# Editing an antibody Fv against a Kaistia repair endonuclease

The target was the very-short-patch-repair endonuclease from Kaistia, or possibly one domain of it. Its site combined a basic, histidine-containing loop with neighbouring helices that offered a hydrophobic patch. All structures and binding effects described here came from computer models, and none was measured.

Target sequence: MTGSRKSSSNKPVAPLLRQRSHELRQAMSEPEQIIWKHLRAHRFHGLGFRRQVPIAGCVVDFVCHERRLIVEIDGATHGADEAIRRDEARTRRLEAEGYRVVRYWNNDIMTNLDGVLLDLVGVLAQEWTE

Starting Fv: VH: DVQLQESGPSLVKPSQTLSLTCSVTGDSVASGAWSWIRKFPGNRLEYMGYVSDDGDDYYNPSLKSRISITRDTSKNQYYLDLNSVTTEDTATYYCANNALQYWGQGTLVTVSA VL: DIVLTQSPATLSVTPGNSVSLSCRASQSVSFILHWYQQKSHESPRLLIKFTSILESGIPSRFSGSGSGTDFTLSINSVETEDFGMYFCQQGFDDPLTFGGGTKLEIK

Predicted starting complex, target first:
């Protein structure tokens, strides 16, 4: 079984963004490492998650292509309207490519991992329908 | 419909290598993560490890120096090798996907002189 | 390693009655606790995943609850086909571990 470029859904990624994706996979934050421990190796519902993947001009924290689900770990204690608007615009770009985006705060991961994982299970238990 | 089937010897002598094959149908071994589990007499189950499509394989530390899990995507099979076995390795061996949803039927391996 | 302690070791029940099986973890496993049934000469069968999510094809008389260190598998109105071994398994930390099992048998 050989890897080959397939449909347009596997569009080439800009060289700089691809390089940055590789570099980010080498330096995951502690909250990202904690989540990855539970997503790796198809252990979460048997699903294949990938990390630090370029999609739609963004480098997303985690993606399951099979379920068209992106999981984002937000690093800031953002209360500012500008941060909210940036996240909404980013989500819109990713949704335009057919992905659903869920977001979790670093603090929630560090202090309420159970709640984060439970929410993610609930998201995956629902079939995403278009 | 994913199906897994173990095969290999039912009797192995101490100090030898126990080698088992898992044949997979209904899914590709080239993608995903594929594991081995064993059940000792007395109903104790032990997770042994997995081989993964991203190369980030895992072996239970209790077995790390003796265990190897590999795959052959052309045959759609993956394998367990357990070196230097003793009678304490007598168990029923199961292959399963790494989410442990689909299991093979199990094969009893007896380690005896 | 996270130790899962199942109780009771054996549970005798008359068909039609309801039962609960206990699984207690030596440290928190969050909700990442799964339940399997194994009948004689069969492989384990996943019943409940992530504490309370019923696997496809499993009768609704099975349910799961709990969190952290204490988990329960409940069978409402036990049927003769339900007799066998039941195992819990934690997926929270490596190595993944299983409980010692509860044998459900006819009273």
């Amino acid at each position: 079984m050989t890897g080959s470029r397939k449909s347009s859904s596997n569009k080439p990624v800009a060289p700089l963004l691809r390089q940055r994706s590789h570099e980010l996979r080498q330096a995951m934050s502690e909250p990202e490492q904690i989540i990855w421990k539970h997503l790796r190796a198809h252990r979460f519902h048997g699903l294949g998650f990938r990390r630090q993947v370029p999609i739609a001009g963004c480098v997303v924290d985690f993606v399951c292509h099979e379920r068209r689900l992106i999981v984002e770990i937000d690093g800031a204690t953002h209360g500012a309207d500008e941060a909210i608007r940036r996240d909404e615009a980013r989500t819109r770009r990713l949704e335009a490519e057919g992905y659903r985006v869920v977001r979790y705060w670093n603090n929630d991961i560090m202090t309420n991992l159970d709640g984060v994982l439970l929410d993610l299970v609930g998201v995956l238990a629902q079939e995403w329908t278009e | 419909d994913v199906q897994l089937q173990e095969s290999g010897p039912s009797l192995v002598k101490p100090s030898q290598t126990l080698s088992l094959t898992c044949s997979v149908t209904g899914d590709s071994v080239a993608s995903g993560a594929w594991s081995w589990i064993r059940k000792f007499p007395g109903n104790r189950l032990e997770y042994m490890g997995y081989v993964s499509d991203d190369g980030d394989d895992y072996y239970n530390p209790s077995l790390k120096s003796r265990i190897s899990i590999t795959r052959d995507t052309s045959k759609n099979q993956y394998y367990l090798d357990l070196n230097s076995v003793t009678t304490e390795d007598t168990a029923t061996y199961y292959c399963a996907n790494n989410a442990l949803q689909y299991w093979g039927q199990g094969t009893l391996v007896t380690v005896s002189a | 390693d996270i130790v899962l302690t199942q109780s009771p070791a054996t549970l005798s029940v008359t068909p039609g009655n309801s039962v609960s099986l206990s699984c207690r973890a030596s440290q928190s496993v969050s909700f990442i606790l799964h339940w399997y049934q194994q009948k004689s000469h069969e492989s384990p069968r996943l019943l409940i995943k992530f504490t309370s999510i019923l696997e496809s094809g499993i009768p609704s008389r099975f349910s799961g609850s709990g969190s952290g260190t204490d988990f329960t598998l409940s069978i409402n109105s036990v049927e003769t086909e339900d007799f066998g071994m039941y195992f819990c398994q934690q997926g929270f930390d490596d190595p993944l571990t299983f409980g010692g099992g509860t044998k459900l048998e006819i009273k």

Binder residues carry H: or L: for the heavy or light chain, and target residues have no prefix. Numbering runs sequentially along each chain and follows no antibody scheme.

At the start, the heavy chain met the loop at Arg40, Ala41 and His42. The light chain paired aspartates with Lys37, Arg40 and Arg43, and covered His38, His45 and the helical patch of Leu117, Leu118 and Val121. Each mutant was built on the best design so far.

## Mutant 1: H:A33S

H:Ala33, in CDR-H1, rested against Ala41 and His42. In silico, the edit raised affinity for the target, and it was kept.

Serine preserved both contacts and added hydrogen bonds to His42 through its side chain and backbone, although L:Lys49 lost touch with His45. The hydroxyl probably supplied a polar partner while adding very little bulk.

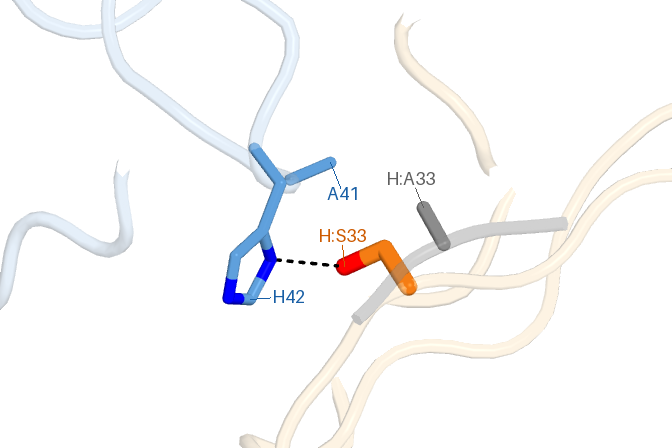
H:A33S beside Ala41 and His42, with the old side chain gray, the new one orange and target residues blue. Throughout, dashed lines are the polar contacts of just the one model drawn; the text follows the consensus of the predictions, so the two can differ.

## Mutant 2: L:S30T + L:I32R

In CDR-L1, L:Ser30 hydrogen-bonded to Asp114 and L:Ile32 leaned on His38. The mutant was predicted to be a looser binder than the best design so far and was dropped.

Threonine only grazed His38 and Asp114. Arginine hydrogen-bonded to His38 and the Arg43 backbone, and H:Tyr47 and L:Leu96 also reached Arg43. However, L:Phe31 left Val121, and L:Phe92 lost a backbone hydrogen bond to Lys37. Those losses, or the extra positive charge beside a basic loop, may have outweighed the gains.

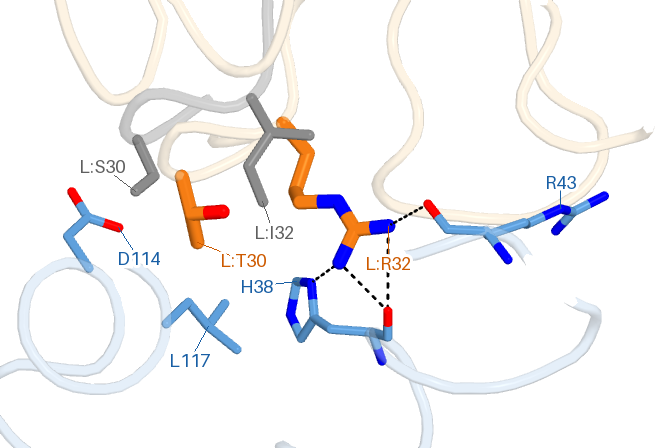
L:S30T + L:I32R with His38, Arg43, Asp114 and Leu117.

## Mutant 3: H:S33Y + H:D53W

H:Ser33 touched Ala41 and hydrogen-bonded to His42, while H:Asp53 in CDR-H2 formed a salt bridge with Arg50. Predicted affinity after these edits stood far below that of the best design so far, and neither was kept.

Tyrosine lay against Ala41 and His42 without the hydrogen bonds, and tryptophan met Arg50 without a complementary charge. The binder shifted, and the L:Phe92 bond to Lys37 disappeared. Two large rings probably fitted poorly where short polar groups had served.

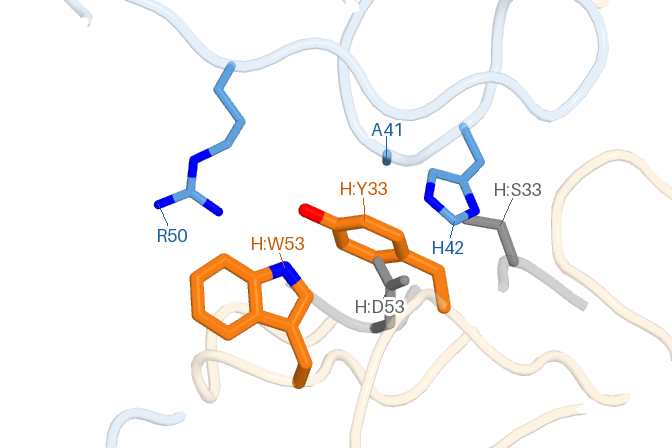
H:S33Y + H:D53W with Ala41, His42 and Arg50.

## Mutant 4: L:F50I + L:L96Y

L:Phe50 in CDR-L2 sat against Phe44 and His45, and L:Leu96 in CDR-L3 brushed Arg43. With both edits, the modelled interaction roughly matched that of the best design so far, which stayed in place.

Isoleucine contacted Val121 instead, and tyrosine settled against Arg43. Three contacts went elsewhere: L:Phe31 with Val121, L:Ile32 with His38 and L:Phe92 with the Lys37 residue. Gains and losses may have cancelled.

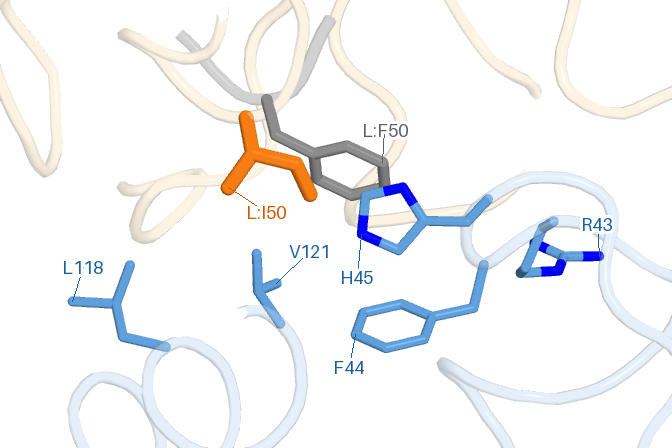
L:F50I with Arg43, Phe44, His45, Leu118 and Val121.

## Mutant 5: H:D53A + L:D94Y

H:Asp53 formed a salt bridge with Arg50, and L:Asp94 in CDR-L3 bridged both Arg40 and Arg43. Relative to the best design so far, the pair made the predicted interaction much weaker and was discarded.

No reliable binding arrangement emerged, so new contacts could not be read. Removing two carboxylates that faced arginines was a plausible cause, though their shares could not be separated.

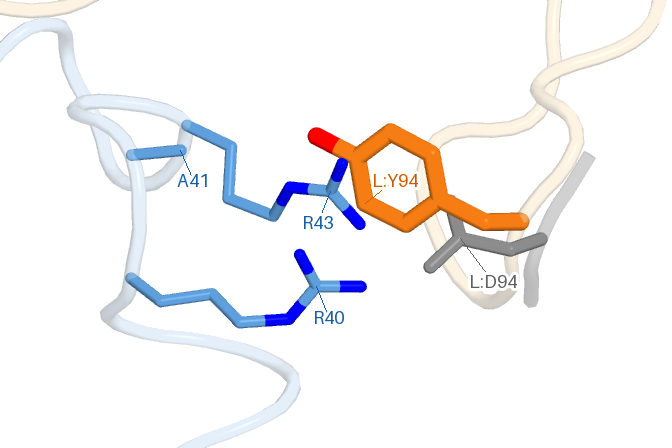
L:D94Y laid onto the earlier design's pose, with Arg40, Ala41 and Arg43.

## Mutant 6: L:F31P + L:F50D

L:Phe31 covered Leu117, Leu118 and Val121, while L:Phe50 touched Phe44 and His45. The models indicated that this mutant probably bound better, and both edits were carried forward.

Proline kept contact with the two leucines, and aspartate hydrogen-bonded to His45 and touched Val121. The gain came despite H:Asp53 losing Arg50, L:Ser30 losing its bond to Asp114 and L:Ile32 leaving His38. Proline may have stiffened CDR-L1, and aspartate may have suited the histidine, but neither was tested alone.

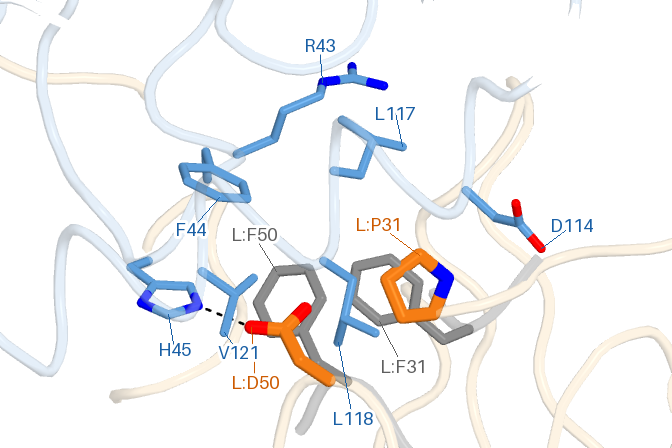
L:F31P + L:F50D with Arg43, Phe44, His45, Asp114, Leu117, Leu118 and Val121.

## Mutant 7: H:S33Q + H:D56R

H:Ser33 now hydrogen-bonded to His42 and the Ala41 backbone, and H:Asp56 in CDR-H2 formed a salt bridge with Arg40. In silico, the edits lowered affinity sharply, and they were set aside.

The mutant could not be placed on the target with confidence. Arginine may have repelled Arg40, and glutamine may have been too long for the serine's bonding pattern.

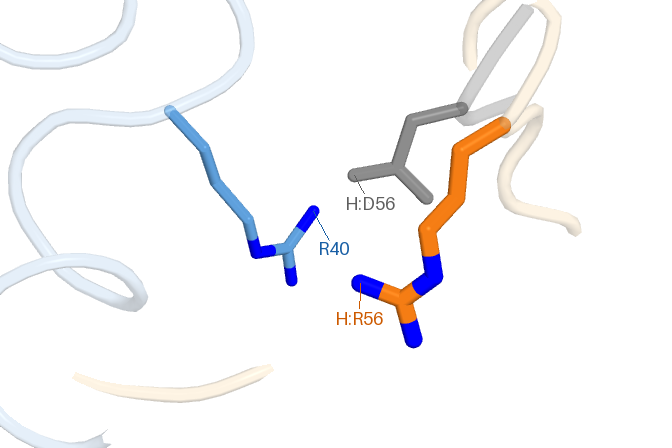
H:D56R laid onto the earlier design's pose, with Arg40.

## Mutant 8: H:Y50D + L:D94P

H:Tyr50 in CDR-H2 hydrogen-bonded to Arg40 and rested on Ala41, while L:Asp94 paired with Arg40 and Arg43. The mutant was predicted to be a far looser binder than the best design so far and was not kept.

Its position on the target was uncertain. Both edits removed partners of Arg40, and a new carboxylate on the heavy chain apparently could not compensate.

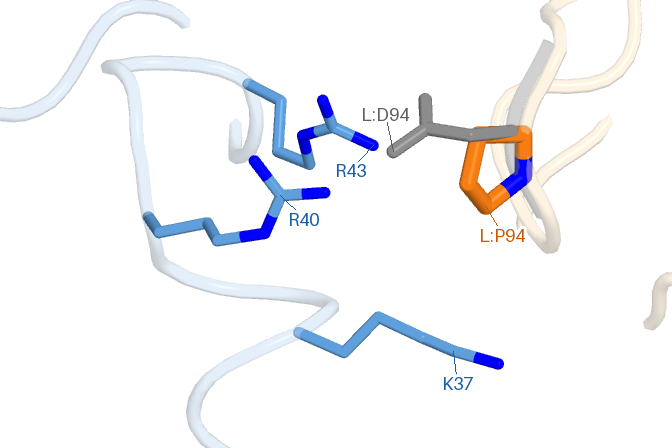
L:D94P laid onto the earlier design's pose, with Lys37, Arg40 and Arg43.

## Mutant 9: H:G32D + L:D94G

H:Gly32 in CDR-H1 lay at the edge of His42, and L:Asp94 held its two arginines. Computed affinity after these edits stood far below that of the best design so far, so both were dropped.

The models gave no dependable complex. Glycine added no bulk at L:94, which suggested that the missing carboxylate mattered, although aspartate at H:32 could also have done harm.

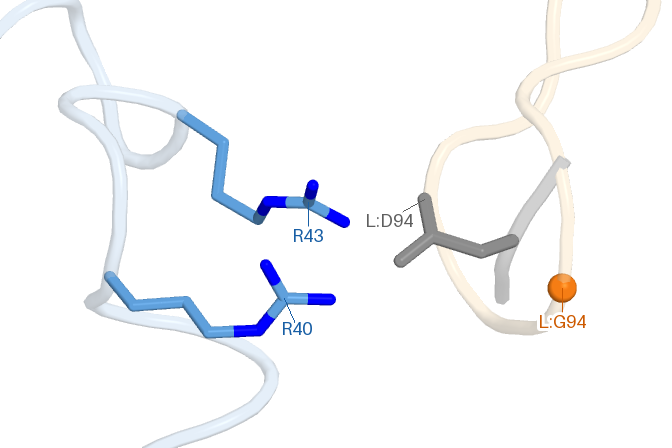
L:D94G laid onto the earlier design's pose, with Arg40 and Arg43.

## Mutant 10: H:D54T + L:D93E

H:Asp54 in CDR-H2 only skimmed Trp36, and L:Asp93 in CDR-L3 formed a salt bridge with Lys37. Carrying these edits, the binder was predicted to interact about as strongly as the best design so far, which was retained.

Threonine grazed Arg50, glutamate found no steady partner, and H:Asp53 regained its bridge to Arg50. Either one salt bridge offset the other, or neither contributed much.

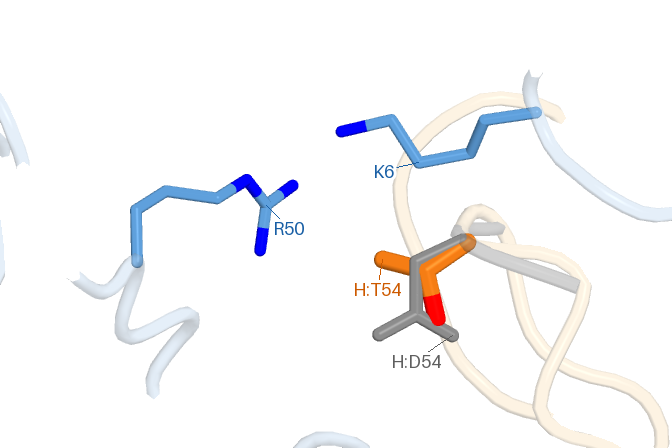
H:D54T, with the old binder laid onto the new pose, beside Lys6 and Arg50.

## Mutant 11: H:Y50W + H:D56N

H:Tyr50 hydrogen-bonded to Arg40 and touched Ala41, and H:Asp56 paired with the same arginine. Relative to the best design so far, the edits weakened the modelled interaction and were discarded.

Tryptophan spread across Arg40, Ala41 and Arg43 without the hydrogen bond, while asparagine made no lasting contact. Broader packing apparently could not replace two polar links to Arg40.

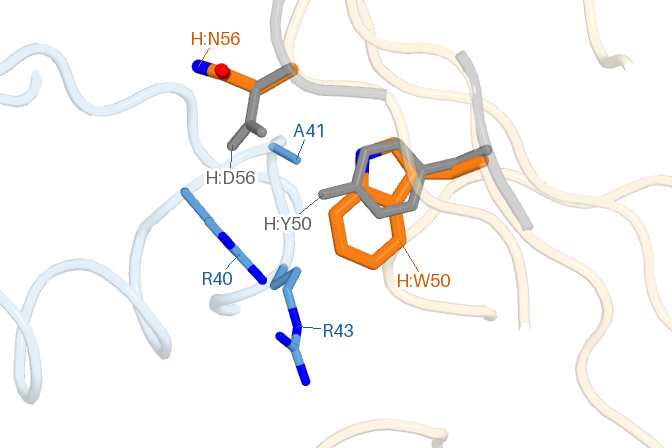
H:Y50W + H:D56N with Arg40, Ala41 and Arg43.

## Mutant 12: L:F92L + L:D93G

In CDR-L3, L:Phe92 nestled against His38, Leu113 and Leu117, and L:Asp93 paired with Lys37. The models indicated that this mutant probably bound much worse, and it was dropped.

No trustworthy pose was obtained. Mutant 10 had tolerated losing the Lys37 bridge, so the missing aromatic ring or a loop loosened by glycine seemed the likelier cause.

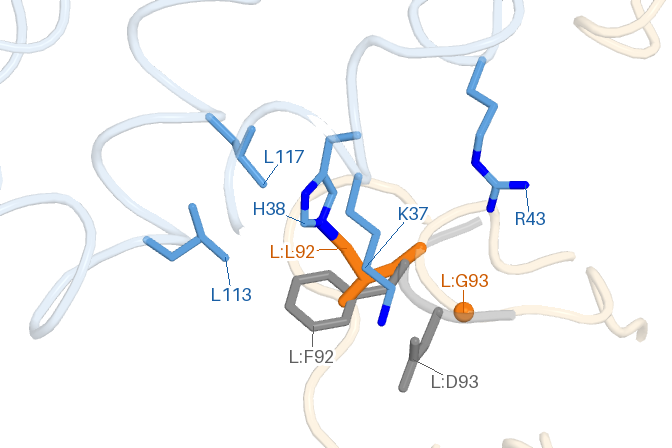
L:F92L + L:D93G with Lys37, His38, Arg43, Leu113 and Leu117.

## Mutant 13: H:S33Q + L:I53F

H:Ser33 hydrogen-bonded to Ala41 and His42, and L:Ile53 in CDR-L2 touched Val121. In silico, the pair lowered affinity, and neither edit was kept.

Phenylalanine reached His45, Val121 and Ala125, while L:Ile32 gained Phe44 and L:Phe92 made a backbone hydrogen bond to His38. Glutamine still touched Ala41 and bonded to His42, but the backbone hydrogen bonds were gone, perhaps at a cost exceeding those gains. Since glutamine allowed a defined pose here, H:D56R became the stronger suspect in mutant 7.

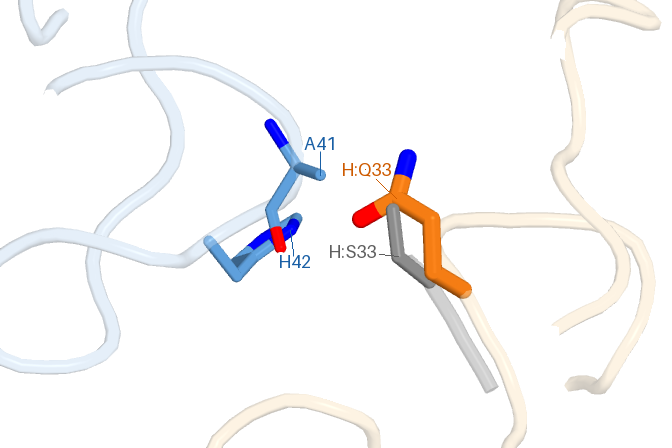
H:S33Q with Ala41 and His42.

## Mutant 14: H:G32S + L:L96F

H:Gly32 made only glancing contact with His42, as did L:Leu96 with Arg43. The mutant was predicted to be a tighter binder than the best design so far, and both edits were carried forward.

Serine settled against His42, phenylalanine against Arg43, and H:Ala99 in CDR-H3 gained contact with His45. The edits probably filled loose spots without displacing polar partners. Aromatic rings can pair well with arginine, but tyrosine at L:96 had brought no net gain in mutant 4, so the ring alone could not be credited.

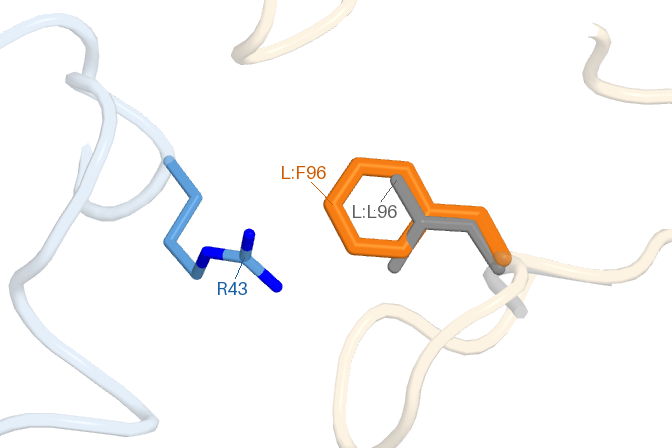
L:L96F with Arg43.

## Mutant 15: H:S31G + L:D94Y

H:Ser31 in CDR-H1 made a backbone hydrogen bond to His42, and L:Asp94 bridged Arg40 and Arg43. Predicted affinity after these edits stood far below that of the best design so far, and they were discarded.

The models found no convincing placement. Glycine could in principle have kept a backbone bond, so losing the aspartate was the likelier cause. Every replacement of L:Asp94 had fared this way, though each came with a second edit.

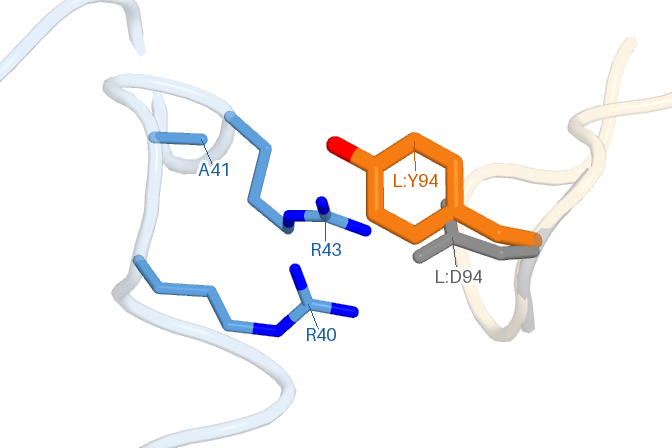
L:D94Y laid onto the earlier design's pose, with Arg40, Ala41 and Arg43.

## The final design and what the target wants

Mutant 14 was the best overall, carrying H:G32S + H:A33S + L:F31P + L:F50D + L:L96F. Its interface was modelled with confidence, and its predicted binding was far better than that of the starting Fv.

Final Fv: VH: DVQLQESGPSLVKPSQTLSLTCSVTGDSVASSSWSWIRKFPGNRLEYMGYVSDDGDDYYNPSLKSRISITRDTSKNQYYLDLNSVTTEDTATYYCANNALQYWGQGTLVTVSA VL: DIVLTQSPATLSVTPGNSVSLSCRASQSVSPILHWYQQKSHESPRLLIKDTSILESGIPSRFSGSGSGTDFTLSINSVETEDFGMYFCQQGFDDPFTFGGGTKLEIK

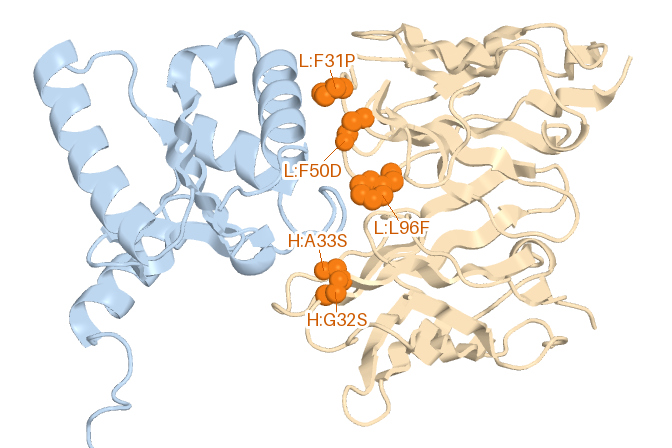
The whole final complex, with the target pale blue, the binder pale orange and side chains that differ from the start as orange spheres.

The predictions favored a binder built around the loop from Arg40 to His45. Its two arginines were best served by a carboxylate at L:94 and a hydrogen-bonding tyrosine at H:50, with phenylalanine at L:96 beside Arg43. Ala41 and His42 suited small polar residues from H:31 to H:33, above all H:Ser33, the only edit tested alone, while H:Asn98 bonded to the Ala41 backbone. His45 accepted a hydrogen bond from aspartate at L:50.

On the helices, the models favored compact nonpolar residues at L:31 and L:53 against Leu117, Leu118 and Val121, and an aromatic ring at L:92 against His38 and Leu113. The salt bridges to Lys37 and Arg50 appeared more negotiable.

The predictions argued against replacing L:Asp94, enlarging H:Ser33, stripping Arg40 of polar partners such as H:Asp56, or adding arginine near the basic loop. Extra packing did not appear to repay the loss of well-placed polar bonds to that loop.